# Editing a nanobody against acyl carrier protein

The target is acyl carrier protein, and both chains are numbered sequentially, without an antibody numbering scheme.

Target sequence: MNEQEIFEKVQTIISEQLGVDKSQVTKDANFANDLGADSLDTVELVMAIEEAFNIEIPDDAAEQISNLQQAVDFISQKVAA

Starting nanobody: QVQLVESGGGLVQAGGSLRLSCTASGRTISDYDVAWFRQAPGKERDRVSAIYARGGRTWYHDSVKGRFTISRDNAKNTVYLQMNSLKPEDTAVYYCAAVLASPSGGGFGRAYWGQGTQVTVSS

Predicted starting complex, target first:
Amino acid sequence: MNEQEIFEKVQTIISEQLGVDKSQVTKDANFANDLGADSLDTVELVMAIEEAFNIEIPDDAAEQISNLQQAVDFISQKVAA
Amino acid sequence: QVQLVESGGGLVQAGGSLRLSCTASGRTISDYDVAWFRQAPGKERDRVSAIYARGGRTWYHDSVKGRFTISRDNAKNTVYLQMNSLKPEDTAVYYCAAVLASPSGGGFGRAYWGQGTQVTVSS
């Protein structure tokens, strides 16, 4: 799975989980500040991503992911390994 | 650091009641947003109810409104889910999750999960 495919899949997950239009889910949009995610929304986002890519996101990595591009970067490293 | 233990699950007839408990150790539960999730076989884990650290605001999924009540007892370091008028579709493993309120910088917050407690509602 290439980076563009990962980007689009994660963008869709974020759009669906937060109830925002895909056009609002830009690579730099902050989940909380720009997209309105609360703490529990982020738990659901992590679970949805882990399931979609069959990966595990460690807690300290999760704390560093606040936008779409950061999520894509983490997933790309994880699936390439 | 916070450890969560759920209890109070079991087998109950439709129309019955159960009270689930989520007891925290290591940290004070009052600093956390706490939610109950449930996962039925073959389904994703869905948020059922939440109680927020700030202001004590509560939230309920539409399928449980009026039947379930979430509460917090800070002296016992415990969050409760009172489940009344139970239906077979409420059958699931129930998990409590805790996240420190307002993740800094907008990142994914660190979630702490219990092991889950089975609730089975027979008709």

All structures and binding effects described here are computed, and however plausible, none has been measured.

## Tyr52 to Pro and Phe108 to Lys

Changing Tyr52 to Pro in CDR2 and Phe108 to Lys in CDR3 is expected to reduce affinity greatly. In the parent sequence, Tyr52 hydrogen-bonds to target Asp38 and rests on Leu40, while Phe108 fills a largely hydrophobic target pocket lined by Phe31, Thr42, Leu45, Val46, Ile49, Ala62 and Ile65. The variant has no reliable pose. Burying a charge there is probably costly, though either edit could be responsible.

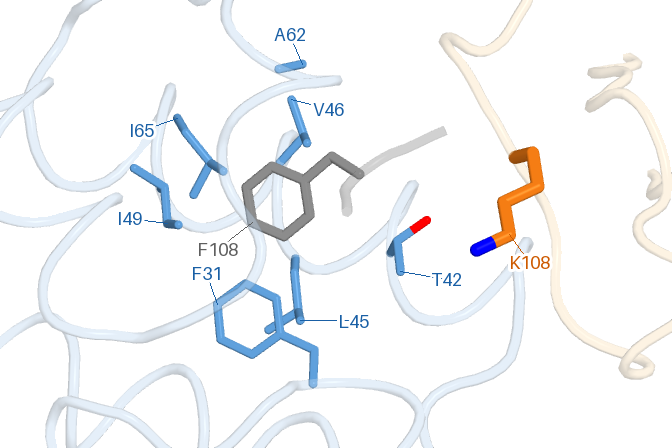
Phe108 to Lys, overlaid on the parent's pose near target Phe31, Val46 and Ile65, with the old side chain gray, the new one orange and target residues blue. Dashes in these pictures mark polar contacts in a single prediction; the description keeps to bonds found in a majority of the models.

## Asp33 to Glu and Tyr52 to Phe

With Asp33 to Glu in CDR1 and Tyr52 to Phe, predicted binding is reduced. The original residues hydrogen-bond to target Ser39 and Asp38, respectively. The variant cannot be placed with confidence, but a longer acid and a ring without its hydroxyl could each disturb these bonds.

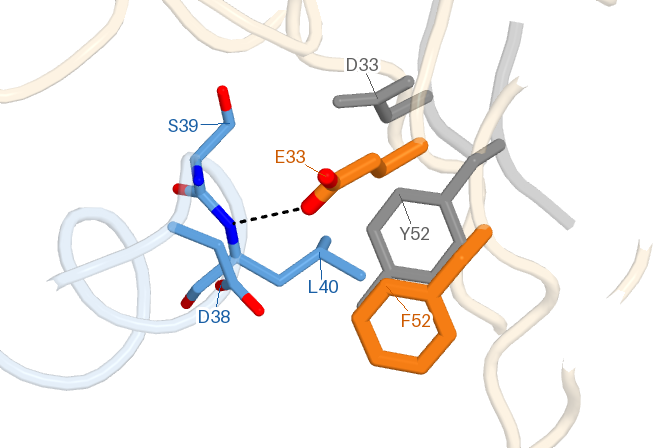
Asp33 to Glu and Tyr52 to Phe, with target Asp38, Ser39 and Leu40.

## Leu100 to Asn and Gly109 to Lys

Two CDR3 edits, Leu100 to Asn and Gly109 to Lys, are expected to enhance affinity. Leu100 only grazes target Ser39, and Asn makes no lasting contact. Lys109 keeps glycine's backbone hydrogen bond to target Thr42 and adds packing against Ser39, while binder Arg110 trades a salt bridge with target Glu63 for one with Glu50. Extra positive charge may suit this acidic target, although neither edit is isolated. Both enter the parent sequence.

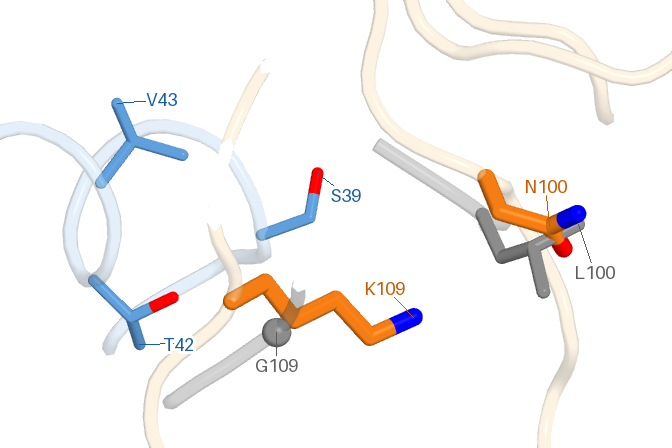
Gly109 to Lys and Leu100 to Asn, with target Ser39, Thr42 and Val43.

## Ala35 to Thr

The CDR1 edit Ala35 to Thr is predicted to make binding much weaker. Alanine's methyl group lies against target Leu40, and with threonine no dependable pose emerges. The spot probably lacks room for a branched side chain.

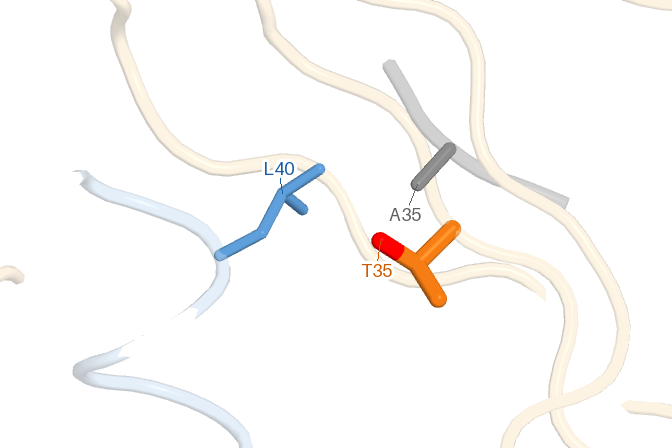
Ala35 to Thr, beside target Leu40.

## Lys109 to Tyr

When Lys109 changes to Tyr, predicted binding is reduced. Tyrosine preserves the contacts with target Ser39 and Thr42, but neighbouring Arg110 loses its salt bridge to target Glu50 and its packing on Val46 and Ala62. Position 109 may therefore act through its charge or by positioning the loop.

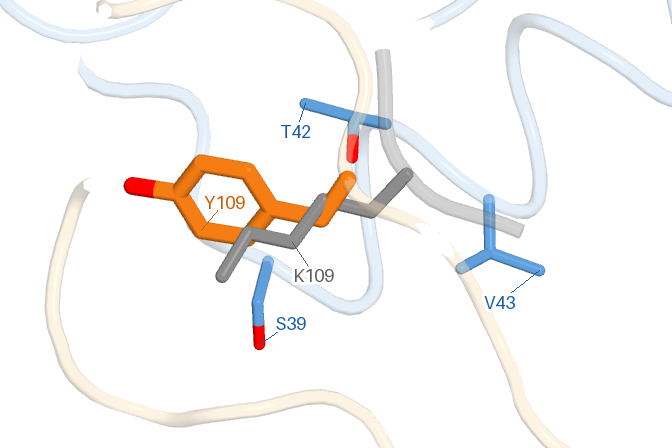
Lys109 to Tyr, with target Ser39, Thr42 and Val43.

## Gly107 to Asp and Ala111 to Leu

Combining Gly107 to Asp with Ala111 to Leu, both in CDR3, is expected to reduce affinity sharply. Gly107 skims the target around Glu63, and Ala111 sits on target Val43. No trustworthy pose results, so charge repulsion at the first site and crowding at the second are only conjectures.

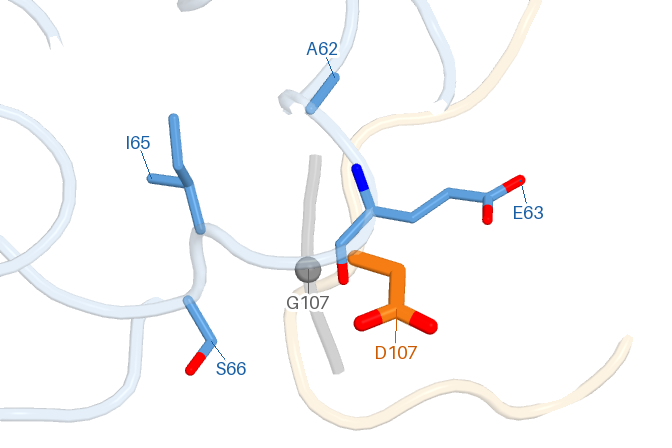
Gly107 to Asp, with target Ala62, Glu63, Ile65 and Ser66.

## Gly107 to Phe and Ala111 to Val

A design with Gly107 to Phe and Ala111 to Val is predicted to bind more weakly. Valine still touches target Val43, and the new ring reaches target residues including Ile14, Phe31 and Leu68. However, binder Phe108 loses its backbone hydrogen bonds to target Ala62 and Ile65. The added packing appears not to compensate for unsettling this anchor.

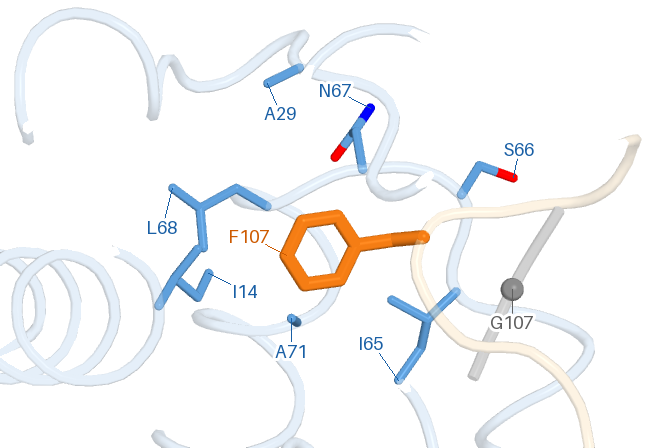
Gly107 to Phe, with target Ile14, Ile65, Leu68 and their neighbours.

## Asp33 to Leu and Ala111 to Met

For Asp33 to Leu with Ala111 to Met, predicted binding is greatly reduced. The variant's placement is uncertain. Leucine cannot make aspartate's side-chain hydrogen bond to target Ser39, and methionine may be too long for alanine's place against target Val43.

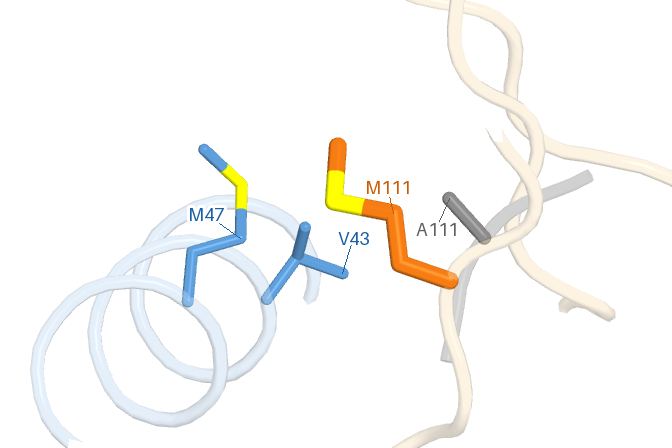
Ala111 to Met, with target Val43 and Met47.

## Phe108 to Leu

The single edit Phe108 to Leu is expected to enhance affinity greatly. Leucine no longer reaches target Ile49, but retains the other pocket contacts and the backbone hydrogen bonds to Ala62 and Ile65. Binder Arg110 shifts its packing from target Val46 and Ala62 to Pro58. The contacts alone do not explain so large a gain; a smaller aliphatic group may fit with less strain. Leu108 joins the parent sequence.

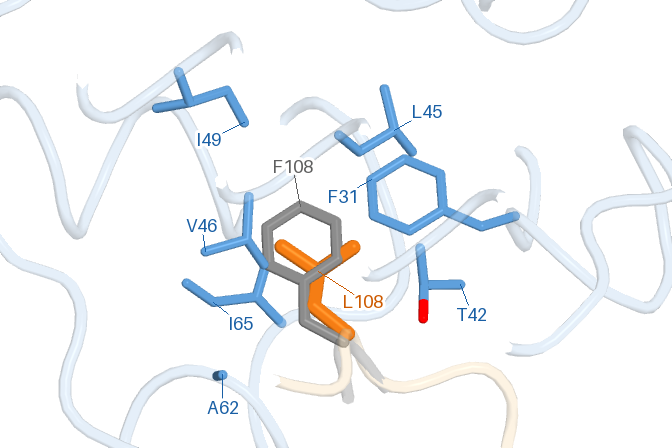
Phe108 to Leu, among target Phe31, Leu45, Val46, Ile49 and Ile65.

## Tyr52 to Leu and Arg110 to Asn

With Tyr52 to Leu and Arg110 to Asn, the nanobody is predicted to bind far more weakly. In the parent sequence, Arg110 forms salt bridges with target Glu50 and Asp59 and hydrogen-bonds to the Ile57 backbone. No convincing pose is found, but asparagine lacks that charge and reach, and leucine cannot replace tyrosine's bond to target Asp38.

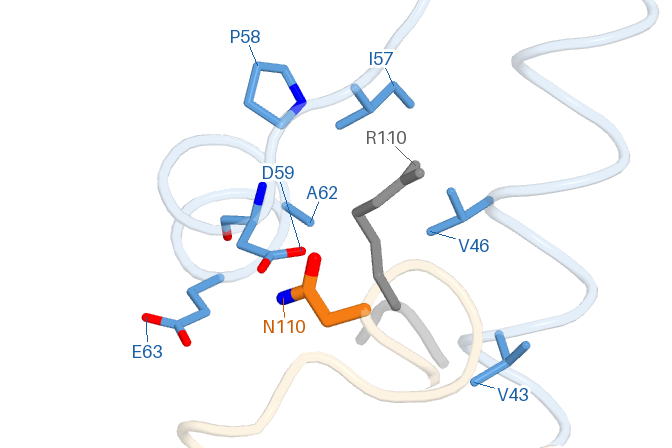
Arg110 to Asn, overlaid on the parent's pose near target Ile57, Pro58 and Asp59.

## Gly107 to Asn and Leu108 to Tyr

After Gly107 to Asn and Leu108 to Tyr, predicted binding is much reduced. Asn107 gains a hydrogen bond to the backbone of target Glu63. Tyr108 bonds to target Asp59 but gives up Phe31, Leu45, Ile65 and leucine's backbone bonds, and the binder's links to target Thr42 from Lys109 and Glu50 from Arg110 also break. The polar ring seems to leave the pocket and disturb the loop, though Asn107 may contribute.

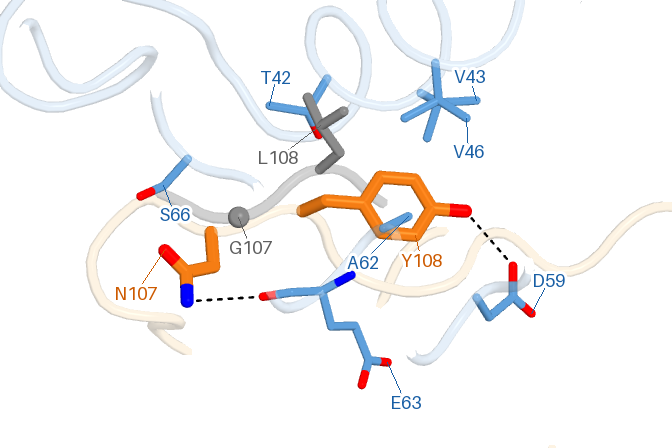
Leu108 to Tyr and Gly107 to Asn, with target Thr42, Val46, Asp59 and Glu63.

## Tyr52 to Pro

On its own, Tyr52 to Pro is expected to reduce affinity. Proline keeps neither the hydrogen bond to target Asp38 nor the packing on Asp38 and Leu40. This trial isolates position 52 and suggests that tyrosine's reach and hydroxyl are useful.

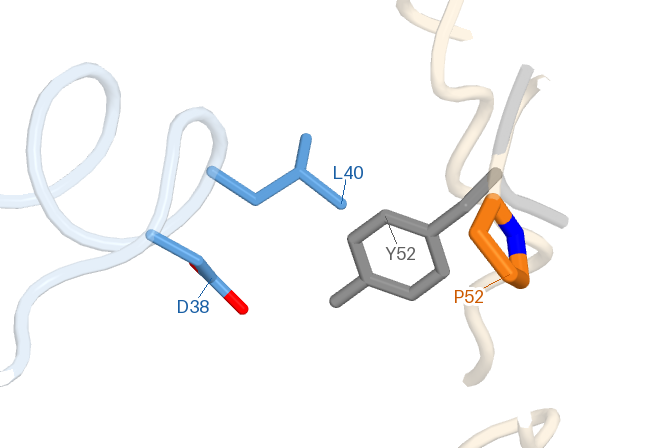
Tyr52 to Pro, with target Asp38 and Leu40.

## Tyr52 to His and Arg110 to Val

Pairing Tyr52 to His with Arg110 to Val leaves predicted binding greatly reduced. The shorter histidine makes no steady contact with target Asp38 or Leu40. Valine merely touches target Asp59, without arginine's salt bridges, and binder Gly105 loses its backbone bond to target Asn30. Both edits plausibly contribute.

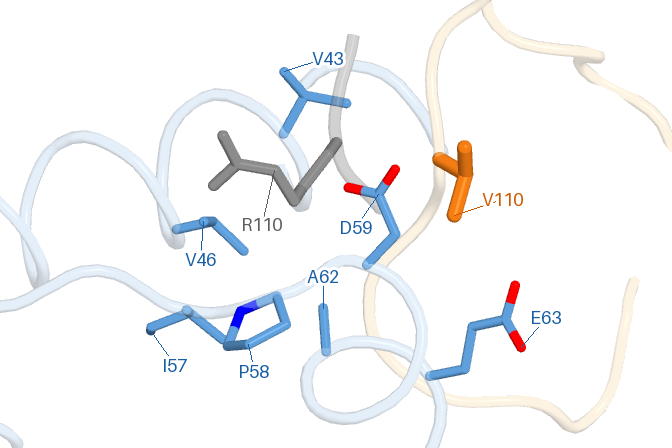
Arg110 to Val, with target Val46, Ile57, Asp59 and their neighbours.

## Asp33 to Glu and Gly106 to Lys

The variant with Asp33 to Glu and, in CDR3, Gly106 to Lys is predicted to bind more weakly. Glu33 touches target Leu40 but forfeits the Ser39 hydrogen bond and approaches Asp38, a like charge. Lys106, replacing a glycine that lies lightly on the target, only brushes Ser66, and the bond from binder Gly105 to target Asn30 disappears. Added positive charge is apparently not sufficient in itself.

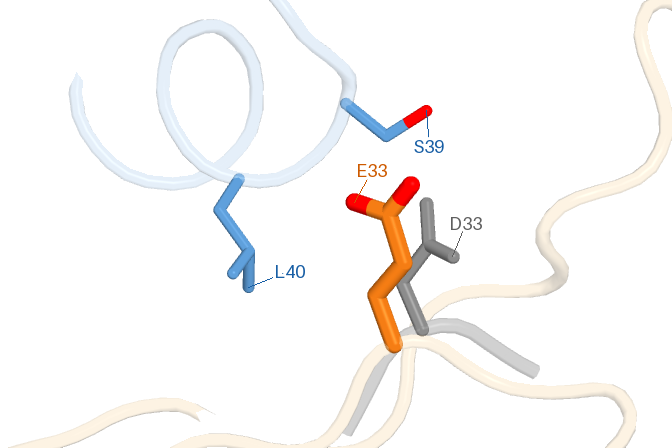
Asp33 to Glu, with target Ser39 and Leu40.

## Lys109 to Ile and Arg110 to Tyr

Together, Lys109 to Ile and Arg110 to Tyr are expected to reduce affinity severely. Ile109 meets target Ser39 but lacks the backbone bond to Thr42, while Tyr110 rests on target Asp59 with no salt bridge. Removing both positive charges probably costs the loop much of its attraction to this acidic surface.

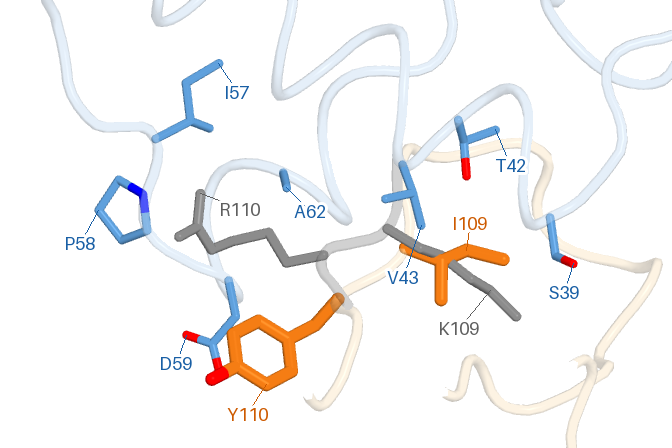
Arg110 to Tyr and Lys109 to Ile, with target Ser39, Thr42, Ile57 and Asp59.

## Asp33 to Ser and Arg57 to Trp

With Asp33 to Ser and the CDR2 edit Arg57 to Trp, predicted binding is greatly reduced. Ser33 touches target Leu40 in place of bonding to Ser39. Trp57 loses arginine's faint contact with target Asp38, and binder Tyr52 stops packing there. The lost bond and the lost charge are both possible causes.

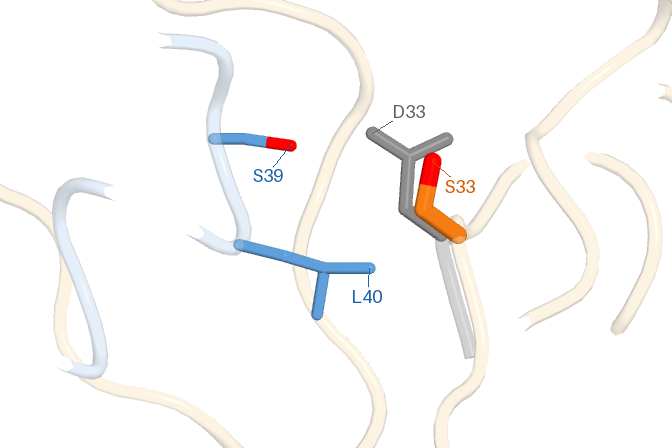
Asp33 to Ser, with target Ser39 and Leu40.

## Gly107 to Ser and Arg110 to Lys

Changing Gly107 to Ser and Arg110 to Lys is expected to enhance affinity. Serine turns a glancing contact with target Glu63 into packing. Lysine keeps the salt bridge to target Glu50 and the bond to the Ile57 backbone, and now lies against Val46, although it only packs on Asp59 without a salt bridge. Both modest changes may improve the fit, but their shares cannot be separated. They pass into the parent sequence.

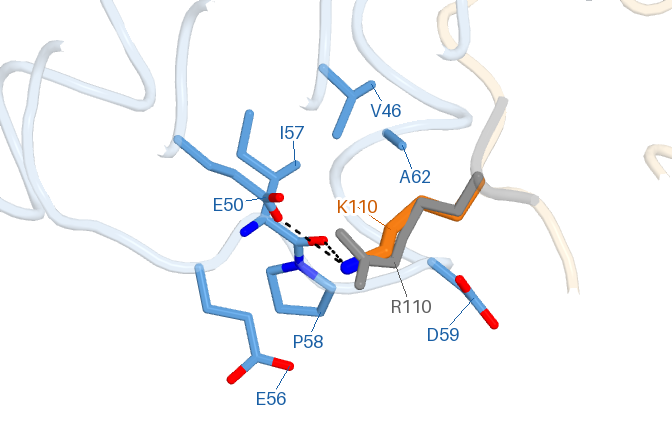
Arg110 to Lys, with target Val46, Glu50, Ile57 and Asp59.

## Ala35 to Ile and Gly106 to Thr

A nanobody with Ala35 to Ile and Gly106 to Thr is predicted to bind much more weakly. Thr106 adds backbone hydrogen bonds to target Asn30 and Ser66, but binder Gly105 loses its own to Asn30. Ile35 still contacts target Leu40, yet binder Tyr52 no longer bonds to target Asp38. Crowding at position 35 would agree with the earlier threonine trial, though Thr106 may share the cost.

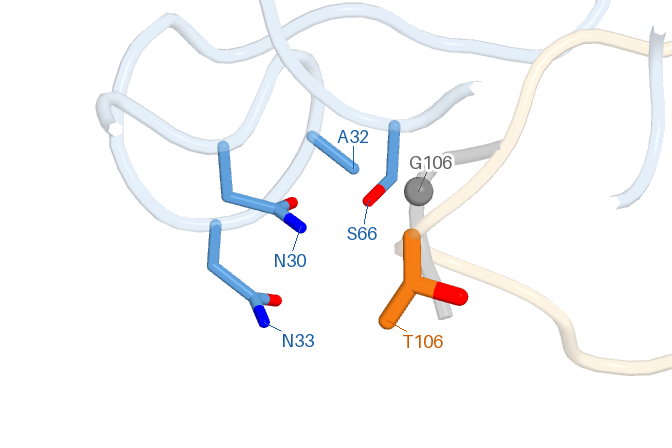
Gly106 to Thr, with target Asn30, Ala32, Asn33 and Ser66.

## Tyr52 to Ser and Lys109 to Asp

For Tyr52 to Ser with Lys109 to Asp, predicted binding is sharply reduced. Serine appears too short to reach target Asp38 or Leu40. Asp109 loses the backbone bond to target Thr42 and makes only slight contacts, and its negative charge is probably unwelcome on this target.

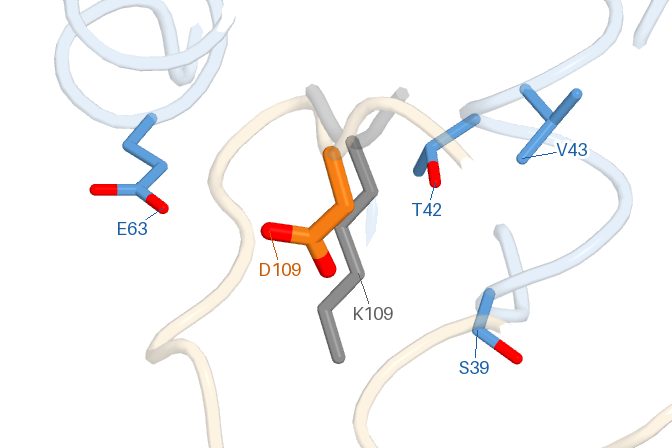
Lys109 to Asp, with target Ser39, Thr42, Val43 and Glu63.

## What the target wants from a binder

The best design carries Leu100 to Asn, Gly107 to Ser, Phe108 to Leu, Gly109 to Lys and Arg110 to Lys. It has a confidently modelled interface and is predicted to bind far more tightly than the starting nanobody.

Final sequence: QVQLVESGGGLVQAGGSLRLSCTASGRTISDYDVAWFRQAPGKERDRVSAIYARGGRTWYHDSVKGRFTISRDNAKNTVYLQMNSLKPEDTAVYYCAAVNASPSGGSLKKAYWGQGTQVTVSS

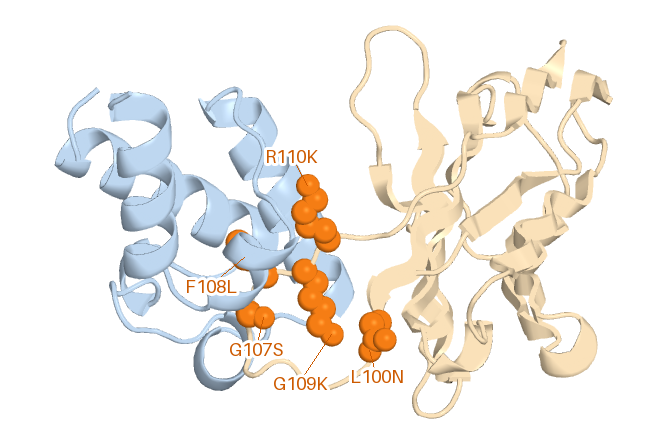
The final complex, with the target pale blue, the binder pale orange and side chains that differ from the start as orange spheres.

The predictions favor a compact hydrophobic side chain, leucine, at binder position 108, seated among target Phe31, Leu45, Val46 and Ile65 with its backbone bonded to Ala62 and Ile65. They favor long, positive side chains at 109 and 110, the latter reaching target Glu50, and small residues at 106, 107 and 111, although the evidence for those three comes only from paired edits.

Around target Asp38, Ser39 and Leu40, they favor keeping binder Asp33 and Tyr52 for hydrogen bonding and Ala35 for close packing. Framework Arg47, never edited, adds salt bridges to target Asp41 and Glu44. The changes to avoid are charged or polar groups in the pocket, bulk beside Leu40 or Val43, and new acids in CDR3. Extra contacts are not expected to help when they displace the loop's existing backbone bonds.